# Minibinder variants against a thioester dehydrase family protein

The target was a thioester dehydrase family protein from Gammaproteobacteria.

Target sequence: MLPLPPVLERRLDGDALILTLDMVPELAHFQGHFPGNPILPGVAQLDWAARFGAAHFGLSLACKRLEGVKFQALVLPGQVLTLTLCYDAAKGRLHFHFASPRGVHSSGKLALAREAA

Starting binder sequence: GLSFDPNGPITDDDVEALANVFFSTTEEELIAAFAAAGDEEPTERAIRKLFRRARPAARRLLRLLQRGELSLDALREAQDELYSPRALRSAR

Modelled complex:
């Protein structure tokens, strides 16, 4: 079982990191949620946004605040998602946005501080 | 969506919003998705039971967030406990 989705493409658009992610059925987060109807839990989306964002922007994974987090469409095995990440350093907020050709799946902001050098 | 003021009281809406994070959508939308798929398990009753169990955990996590003590690892651990094979069987 895979803990992280395969990254099919990585690119930069200005200050944004854009990742294309493959929702393969072998992902650990599809197992047991739910038997016969695998659906990606929202916590996995937050976790992946934080981990990819922290690795790129140099952030702590200790989250002080969740802001404007919305889940608008289910994420299912076989989908290919675009994850867009931006960091607002003035406010200490990682912005995340998961989308596919079907539309927006989730979006929001995580309060993550930069790691001390 | 989940928007939380750590300086204010924890509301029932805050608790419901965090519980929805565990299930990636609302309880009603998830029930509708299973009904449309024709799946006999998990049932609507089992899904509502999972959401009822998630609310106390969500409230505890929000208290940790108010104290600046909540991490994304704590959220992931809570998800893993709620969705273990034992927990899913007991919700049926």
């Amino acid at each position: 079982m895979l803990p992280l989705p395969p990254v099919l493409e990585r690119r930069l658009d200005g200050d944004a990191l854009i990742l294309t992610l493959d929702m393969v059925p072998e992902l650990a987060h599809f197992q047991g949620h739910f038997p016969g109807n695998p659906i990606l839990p929202g916590v996995a989306q937050l976790d992946w946004a934080a981990r990819f964002g922290a690795a790129h922007f140099g952030l702590s994974l200790a989250c002080k605040r969740l802001e404007g987090v919305k889940f608008q469409a289910l994420v299912l095995p076989g989908q290919v998602l675009t994850l867009t990440l931006c960091y607002d350093a003035a406010k200490g907020r990682l912005h995340f946005h998961f989308a596919s050709p079907r539309g927006v799946h989730s979006s929001g902001k995580l309060a993550l501080a930069r790691e001390a050098a | 969506g989940l928007s939380f003021d750590p300086n204010g009281p924890i509301t029932d809406d805050d608790v419901e919003a965090l519980a929805n994070v565990f299930f990636s959508t609302t309880e009603e939308e998830l029930i509708a998705a299973f009904a449309a798929a024709g799946d006999e398990e998990p049932t609507e009753r089992a899904i509502r039971k999972l959401f009822r169990r998630a609310r106390p955990a969500a409230r505890r996590l929000l208290r940790l967030l108010q104290r600046g003590e909540l991490s994304l690892d704590a959220l992931r651990e809570a998800q893993d406990e709620l969705y273990s094979p034992r927990a899913l069987r007991s919700a049926r």

All structures and binding effects described here were predicted by computation, and none was measured.

## 1. p.Ser24Gly

The mutation p.Ser24Gly, in the loop after binder helix 1, left computed binding about the same. Ser24 had hydrogen-bonded to the backbone of target Leu40 and rested against Pro41. Glycine has no hydroxyl to make that bond, but its placement was too uncertain to show whether anything compensated. The starting design remained the running best.

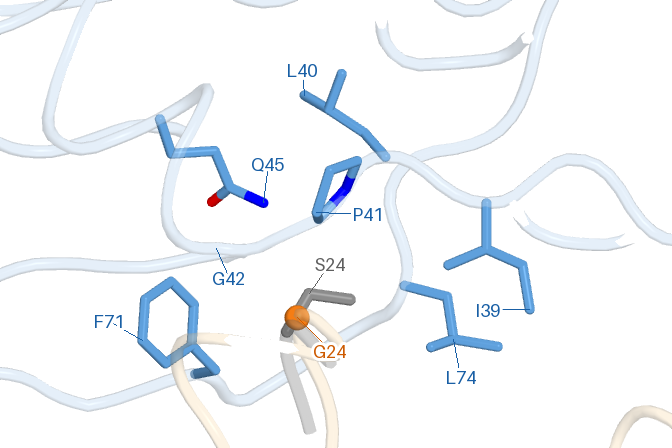
The p.Ser24Gly site, with the old side chain in gray, the new residue in orange and target residues, including Leu40 and Pro41, in blue. Throughout, dashed lines are the polar contacts of just the one model drawn; some don't hold up in repeat predictions, and the text doesn't count them.

## 2. p.Gln79Phe and p.Arg92Met

Combining p.Gln79Phe in helix 4 with p.Arg92Met at the C-terminus was predicted to have little effect on binding. Phe79 kept the glutamine's contacts with target Pro41 and Val43 and also reached His33. Met92 lay against target Pro35, whereas the arginine had had no consistent partner. Losses elsewhere, including the hydrogen bond from binder Tyr83 to target His33, may have offset the added packing. Neither mutation was kept.

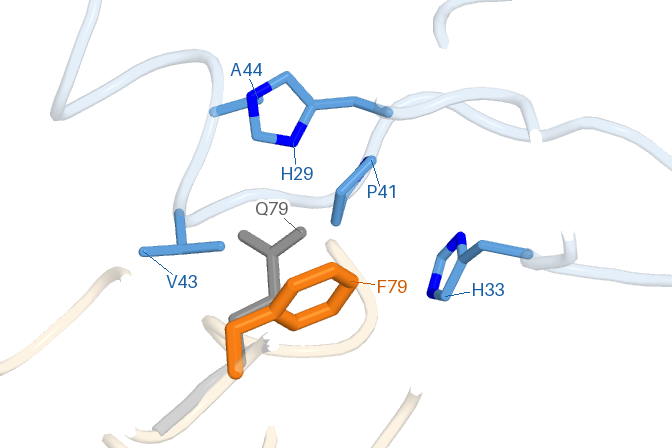
The p.Gln79Phe site with target His33, Pro41 and Val43.

## 3. p.Leu75Met

With p.Leu75Met in helix 4, the predicted stability of the complex was essentially unchanged. The longer methionine settled against target Val43, which leucine had only grazed. However, binder Val21 lost contact with target Leu46, and binder Leu72 with target Ala50, suggesting that hydrophobic packing had merely been redistributed. Leu75 was retained.

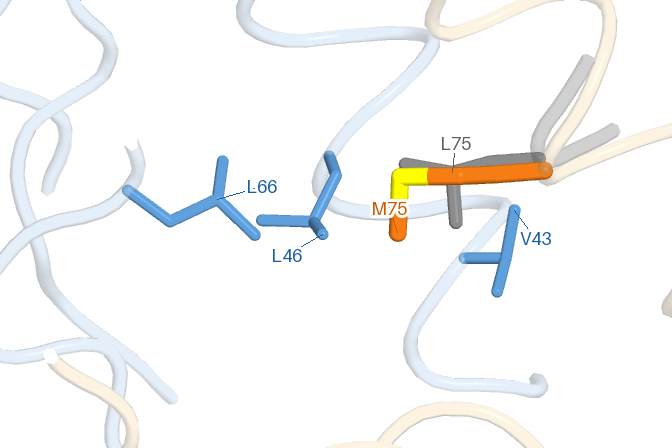
The p.Leu75Met site with target Val43, Leu46 and Leu66.

## 4. p.Tyr83Phe

The helix 4 mutation p.Tyr83Phe was predicted to strengthen binding greatly. Tyr83 had hydrogen-bonded to target His33 and packed against His33 and Pro41. Without the hydroxyl, the ring lay against target His33 and Phe34. Binder Phe22 gained a backbone hydrogen bond to target His33, while binder Arg76 and Leu88 picked up target Asp47 and Pro35, respectively.

This aromatic patch of the target probably suited a fully nonpolar ring, and removing the hydroxyl may have freed His33 for another partner. The variant became the running best.

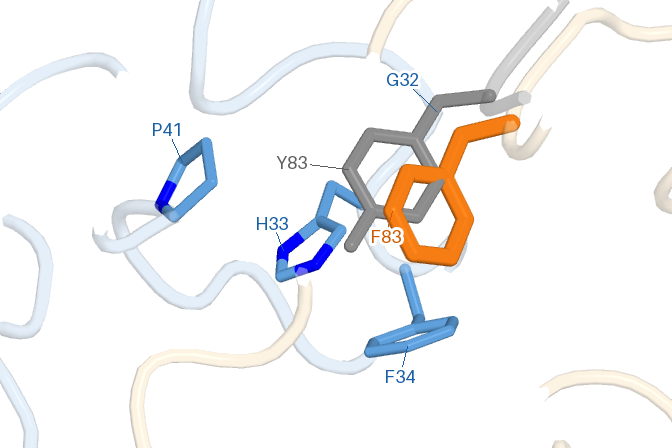
The p.Tyr83Phe site with target Gly32, His33, Phe34 and Pro41.

## 5. p.Leu88Val

Computed binding went down with p.Leu88Val in helix 5. Leucine had spanned target Gly32 and Pro35, but valine touched only Pro35. The shorter, beta-branched side chain apparently lacked the reach to cover this target loop, and Leu88 stayed.

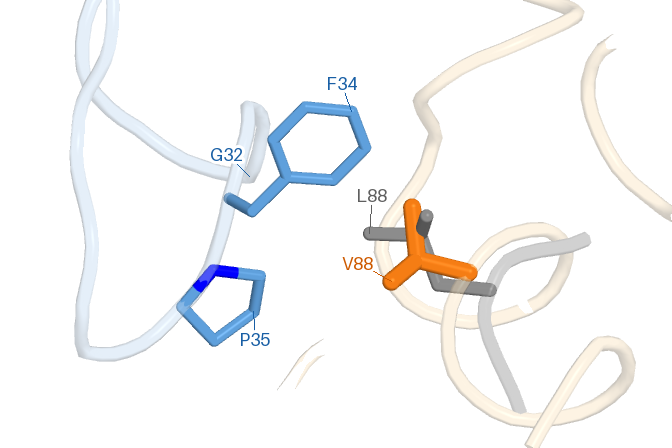
The p.Leu88Val site with target Gly32, Phe34 and Pro35.

## 6. p.Phe4Glu and p.Ser24Gly

Together, the loop mutations p.Phe4Glu and p.Ser24Gly were predicted to stabilize the complex. Phe4 had made no lasting contact, whereas Glu4 formed a salt bridge with target Lys109 and lay against target Glu67 despite their shared negative charge. Gly24 gave up the serine's hydrogen bond and only brushed the target around Leu40 and Pro41. Elsewhere, some packing shifted and binder Asp73 lost its salt bridge to target Arg51.

Because p.Ser24Gly alone had been neutral, the glutamate was a plausible contributor. That comparison came from an earlier background, however, and p.Phe4Glu was never tested alone. Both mutations entered the running best.

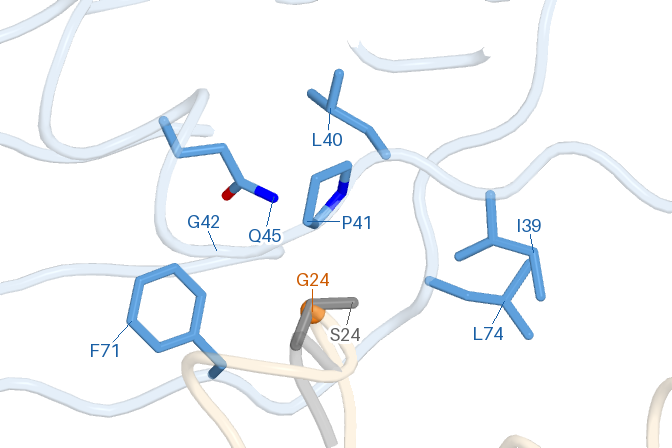
The p.Ser24Gly site with target Leu40, Pro41, Gly42 and Phe71.

## 7. p.Phe23Ser

At the end of helix 1, p.Phe23Ser was predicted to weaken binding. The binder's ring had packed against target Phe34, while serine made only glancing contact with that region. Binder Phe34 also lost target Ile39, and binder Glu41 lost its backbone hydrogen bond to target Asn37. A small polar residue probably could not replace the aromatic packing, even with new contacts from binder Pro85. The mutation was dropped.

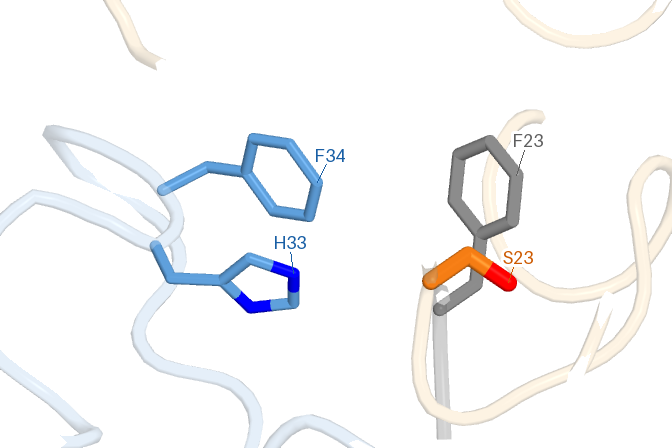
The p.Phe23Ser site with target His33 and Phe34.

## 8. p.Leu65Gln

With p.Leu65Gln in helix 3, computed binding went up sharply. Leucine had rested against target Arg65 and Leu66. Glutamine kept the Arg65 contact and hydrogen-bonded to the backbone of Leu66. Binder Asp5 also gained a backbone hydrogen bond to target Arg65, and binder Leu2 and Leu70 gained packing against target Gly68 and Lys64, respectively.

An amide can satisfy exposed backbone groups on a strand as leucine cannot, and the unbranched start of the side chain may also have helped its neighbors settle. This variant became the running best.

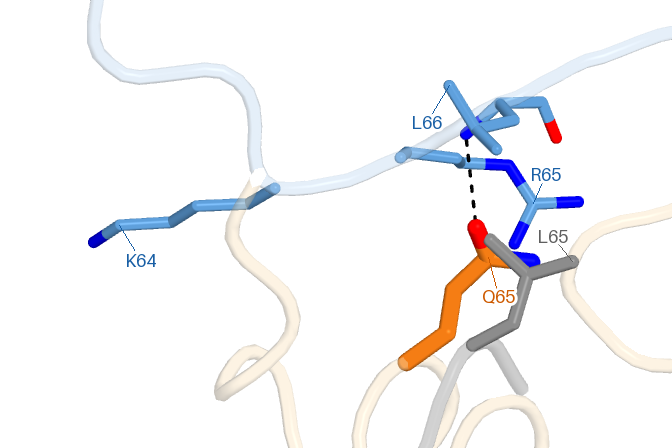
The p.Leu65Gln site with target Lys64, Arg65 and Leu66.

## 9. p.Glu29Ile and p.Ala33Leu

The helix 2 pair p.Glu29Ile and p.Ala33Leu was predicted to destabilize the complex severely. Both original residues had lightly touched target Leu74, and neither replacement found a steady partner. Binder Glu27 and Glu28 came into contact with the target instead, while binder Leu2 and Glu4 lost packing against target Gly68, and binder Val21 against target Gly42. This pattern suggested that the binder had shifted without burying the new hydrophobic groups in the interface. The two effects could not be separated, and both mutations were discarded.

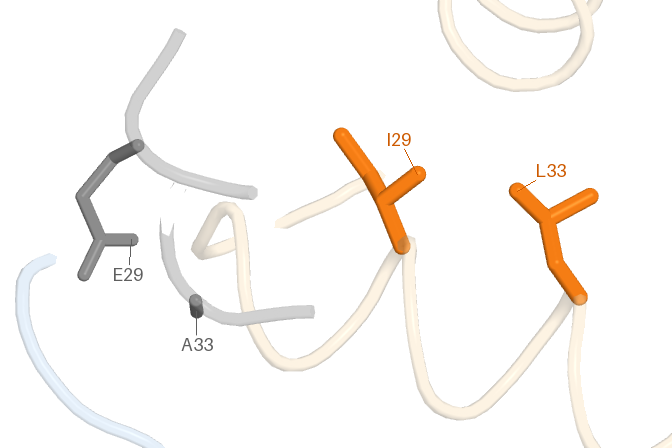
The p.Glu29Ile and p.Ala33Leu sites, with the old binder overlaid on the new pose and no target residue near enough to draw.

## 10. p.Leu72Ile

In helix 4, p.Leu72Ile made no appreciable difference to computed binding. Isoleucine preserved the contact with target Cys63 and added one with Asp47. Touching a charged residue with a nonpolar side chain probably offered little, and the running best kept Leu72.

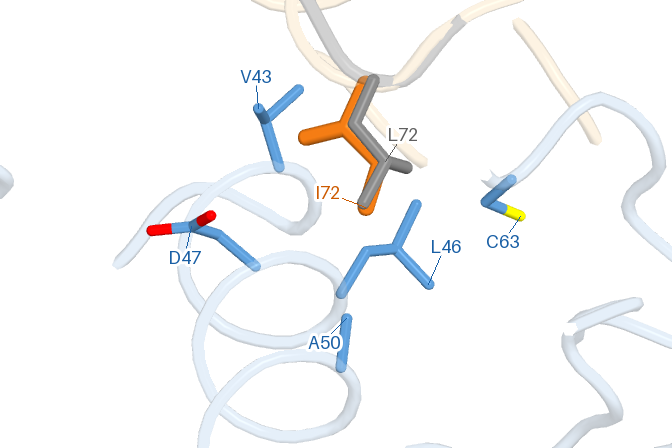
The p.Leu72Ile site with target Leu46, Asp47 and Cys63.

## 11. p.Leu2Lys and p.Ser3Asp

The N-terminal mutations p.Leu2Lys and p.Ser3Asp left predicted binding roughly level. Leu2 had packed along target Leu66, Gly68 and Val69, pairing backbone to backbone with the last two, but Lys2 held no regular contact. Asp3 lay against the like-charged target Glu67, which serine had only skimmed, and binder Glu4 lost its salt bridge to target Lys109.

A new salt bridge between binder Arg76 and target Asp47 may have compensated, although the contacts did not fully explain why so many losses were tolerated. The pair was not carried forward.

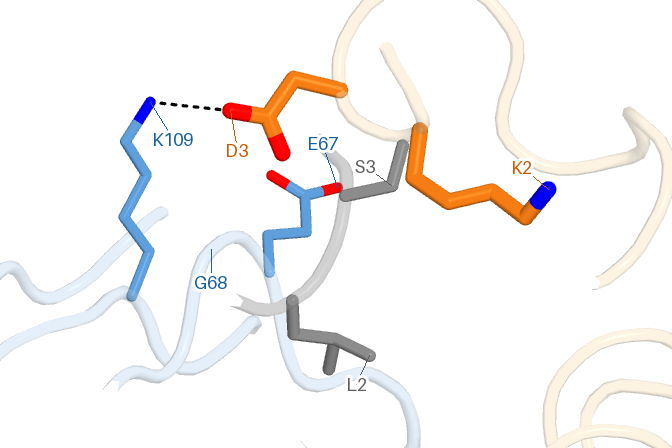
The p.Leu2Lys and p.Ser3Asp sites with target Glu67, Gly68 and Lys109, the old binder overlaid on the new pose.

## 12. p.Leu2Ser and p.Val21Tyr

Pairing p.Leu2Ser in the N-terminal loop with p.Val21Tyr in helix 1 was predicted to weaken binding. Ser2 let go of the target strand that leucine had held, and the salt bridge from binder Glu4 disappeared again. Tyr21 retained valine's packing against target Gly42, Val43 and Phe71 and added Leu46, but lost the backbone hydrogen bond to Val43.

Since similar N-terminal losses had been tolerated in variant 11, the bulky tyrosine was the likelier cause, though it was not isolated. Neither mutation was kept.

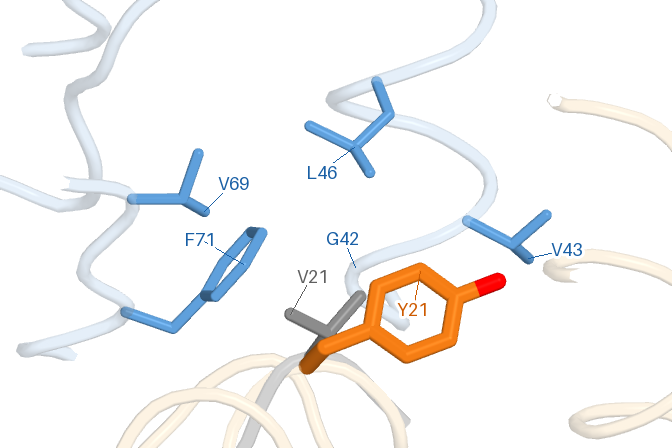
The p.Val21Tyr site with target Gly42, Val43, Leu46 and Phe71.

## 13. p.Gly24Ala

The loop mutation p.Gly24Ala was predicted to destabilize the complex. Alanine packed against target Pro41 in place of glycine's many faint contacts, while binder Leu2 lost its backbone pairing with target Val69. Size alone was an unlikely explanation, because serine had earlier matched glycine. A methyl group may have crowded the site without offering serine's hydrogen bond in return. Gly24 stayed.

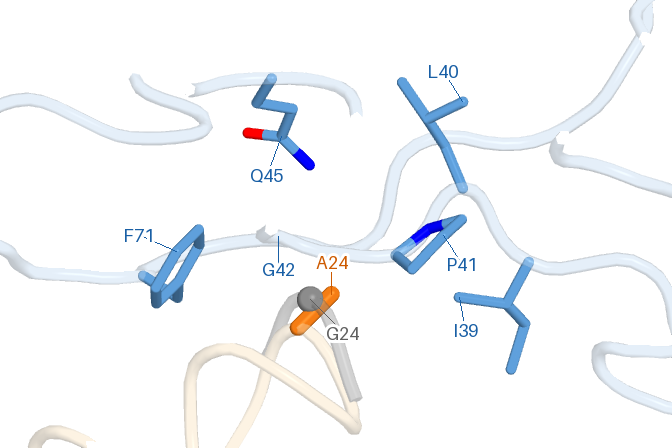
The p.Gly24Ala site with target Leu40, Pro41, Gly42 and Gln45.

## 14. p.Glu4Arg and p.Val21Tyr

When p.Glu4Arg in the N-terminal loop accompanied p.Val21Tyr in helix 1, computed binding went down. The charge reversal removed the salt bridge to target Lys109 and left Arg4 near another positive residue, target Lys91. Tyr21 again reached target Leu46 and lost the backbone bond to Val43. Either mutation could have been responsible, but the repeated pattern suggested that a large ring at position 21 disturbed backbone pairing. The running best was unchanged.

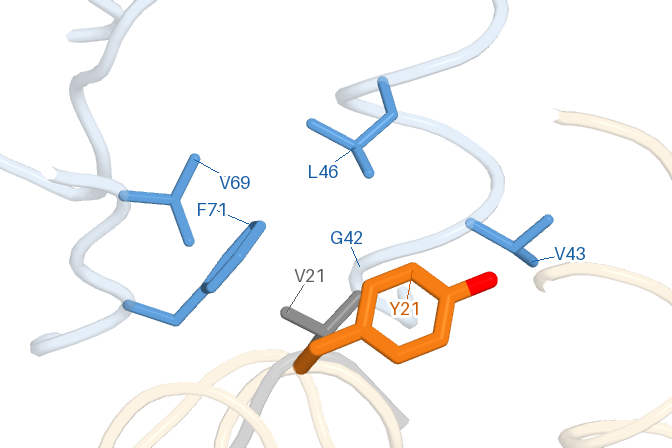
The p.Val21Tyr site with target Gly42, Val43, Leu46, Val69 and Phe71.

## 15. p.Leu72Met

The helix 4 mutation p.Leu72Met was predicted to leave the complex about as stable as before. Methionine exchanged leucine's contact with target Cys63 for Leu46 and Asp47, and binder Arg76 formed a salt bridge with target Asp47. Taken with the isoleucine result, this suggested that position 72 accepted several hydrophobic shapes. Leucine was retained.

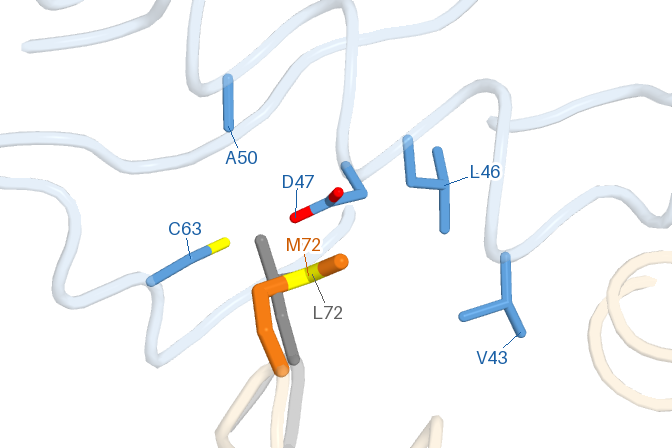
The p.Leu72Met site with target Leu46, Asp47 and Cys63.

## 16. p.Ser3Phe and p.Gln65Met

With p.Ser3Phe in the N-terminal loop and p.Gln65Met in helix 3, computed binding held about steady. Met65 packed against target Arg65 and Leu66 without glutamine's hydrogen bond. Unlike the loosely placed serine, Phe3 lay against target Leu66 and Val69 and paired with the backbone of Gly68, taking over much of the role of binder Leu2.

Phe3 may have made up for the missing bond, or flexible methionine may have fitted as well as glutamine. In either case, the bond was dispensable in this combination. Neither mutation was adopted.

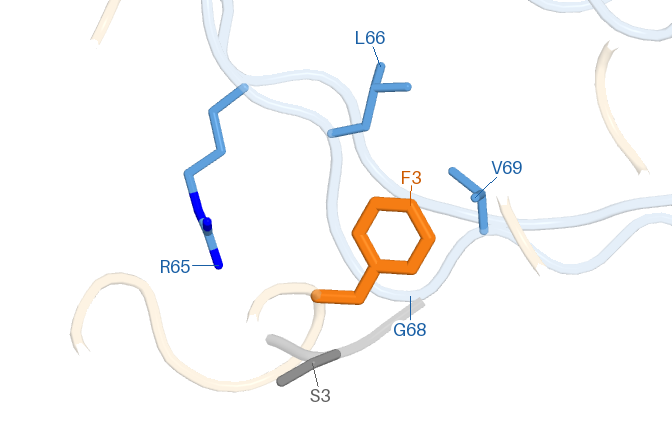
The p.Ser3Phe site with target Arg65, Leu66, Gly68 and Val69.

## Final design

Variant 8 was the best overall, carrying p.Phe4Glu, p.Ser24Gly, p.Leu65Gln and p.Tyr83Phe. It was predicted to bind far more strongly than the starting design, and its interface was modelled with confidence.

Final binder sequence: GLSEDPNGPITDDDVEALANVFFGTTEEELIAAFAAAGDEEPTERAIRKLFRRARPAARRLLRLQQRGELSLDALREAQDELFSPRALRSAR

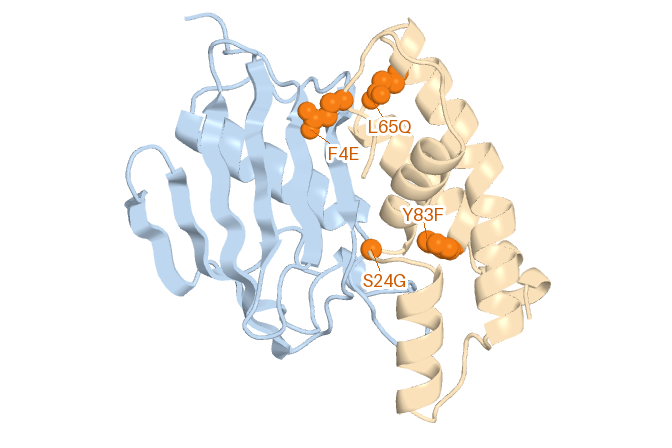
The whole final complex, with the target in pale blue, the binder in pale orange and side chains that differ from the start as orange spheres.

## What the target wants from a binder

The predictions favored nonpolar cover for the target loop from Gly32 to Pro35. On the binder, this meant phenylalanine over tyrosine at position 83, phenylalanine over serine at 23, and leucine over valine at 88. At target Gly42 and Val43, compact binder Val21 allowed backbone pairing with both residues, and nearby position 24 suited glycine or, in the starting background, serine.

Along the target strand from Arg65 to Val69, the predictions strongly favored glutamine over leucine at binder position 65, with methionine comparable when accompanied by Phe3. Binder Leu2 paired with this strand and binder Glu4 reached target Lys109, although one variant lost both interactions at no net predicted cost. Binder positions 72 and 75 accepted the other hydrophobic residues tried, without benefit.

Besides tyrosine at 83 and smaller residues at 23 and 88, the predictions disfavored alanine at 24, both combinations containing tyrosine at 21 and, most strongly, bulky hydrophobic residues placed together at 29 and 33.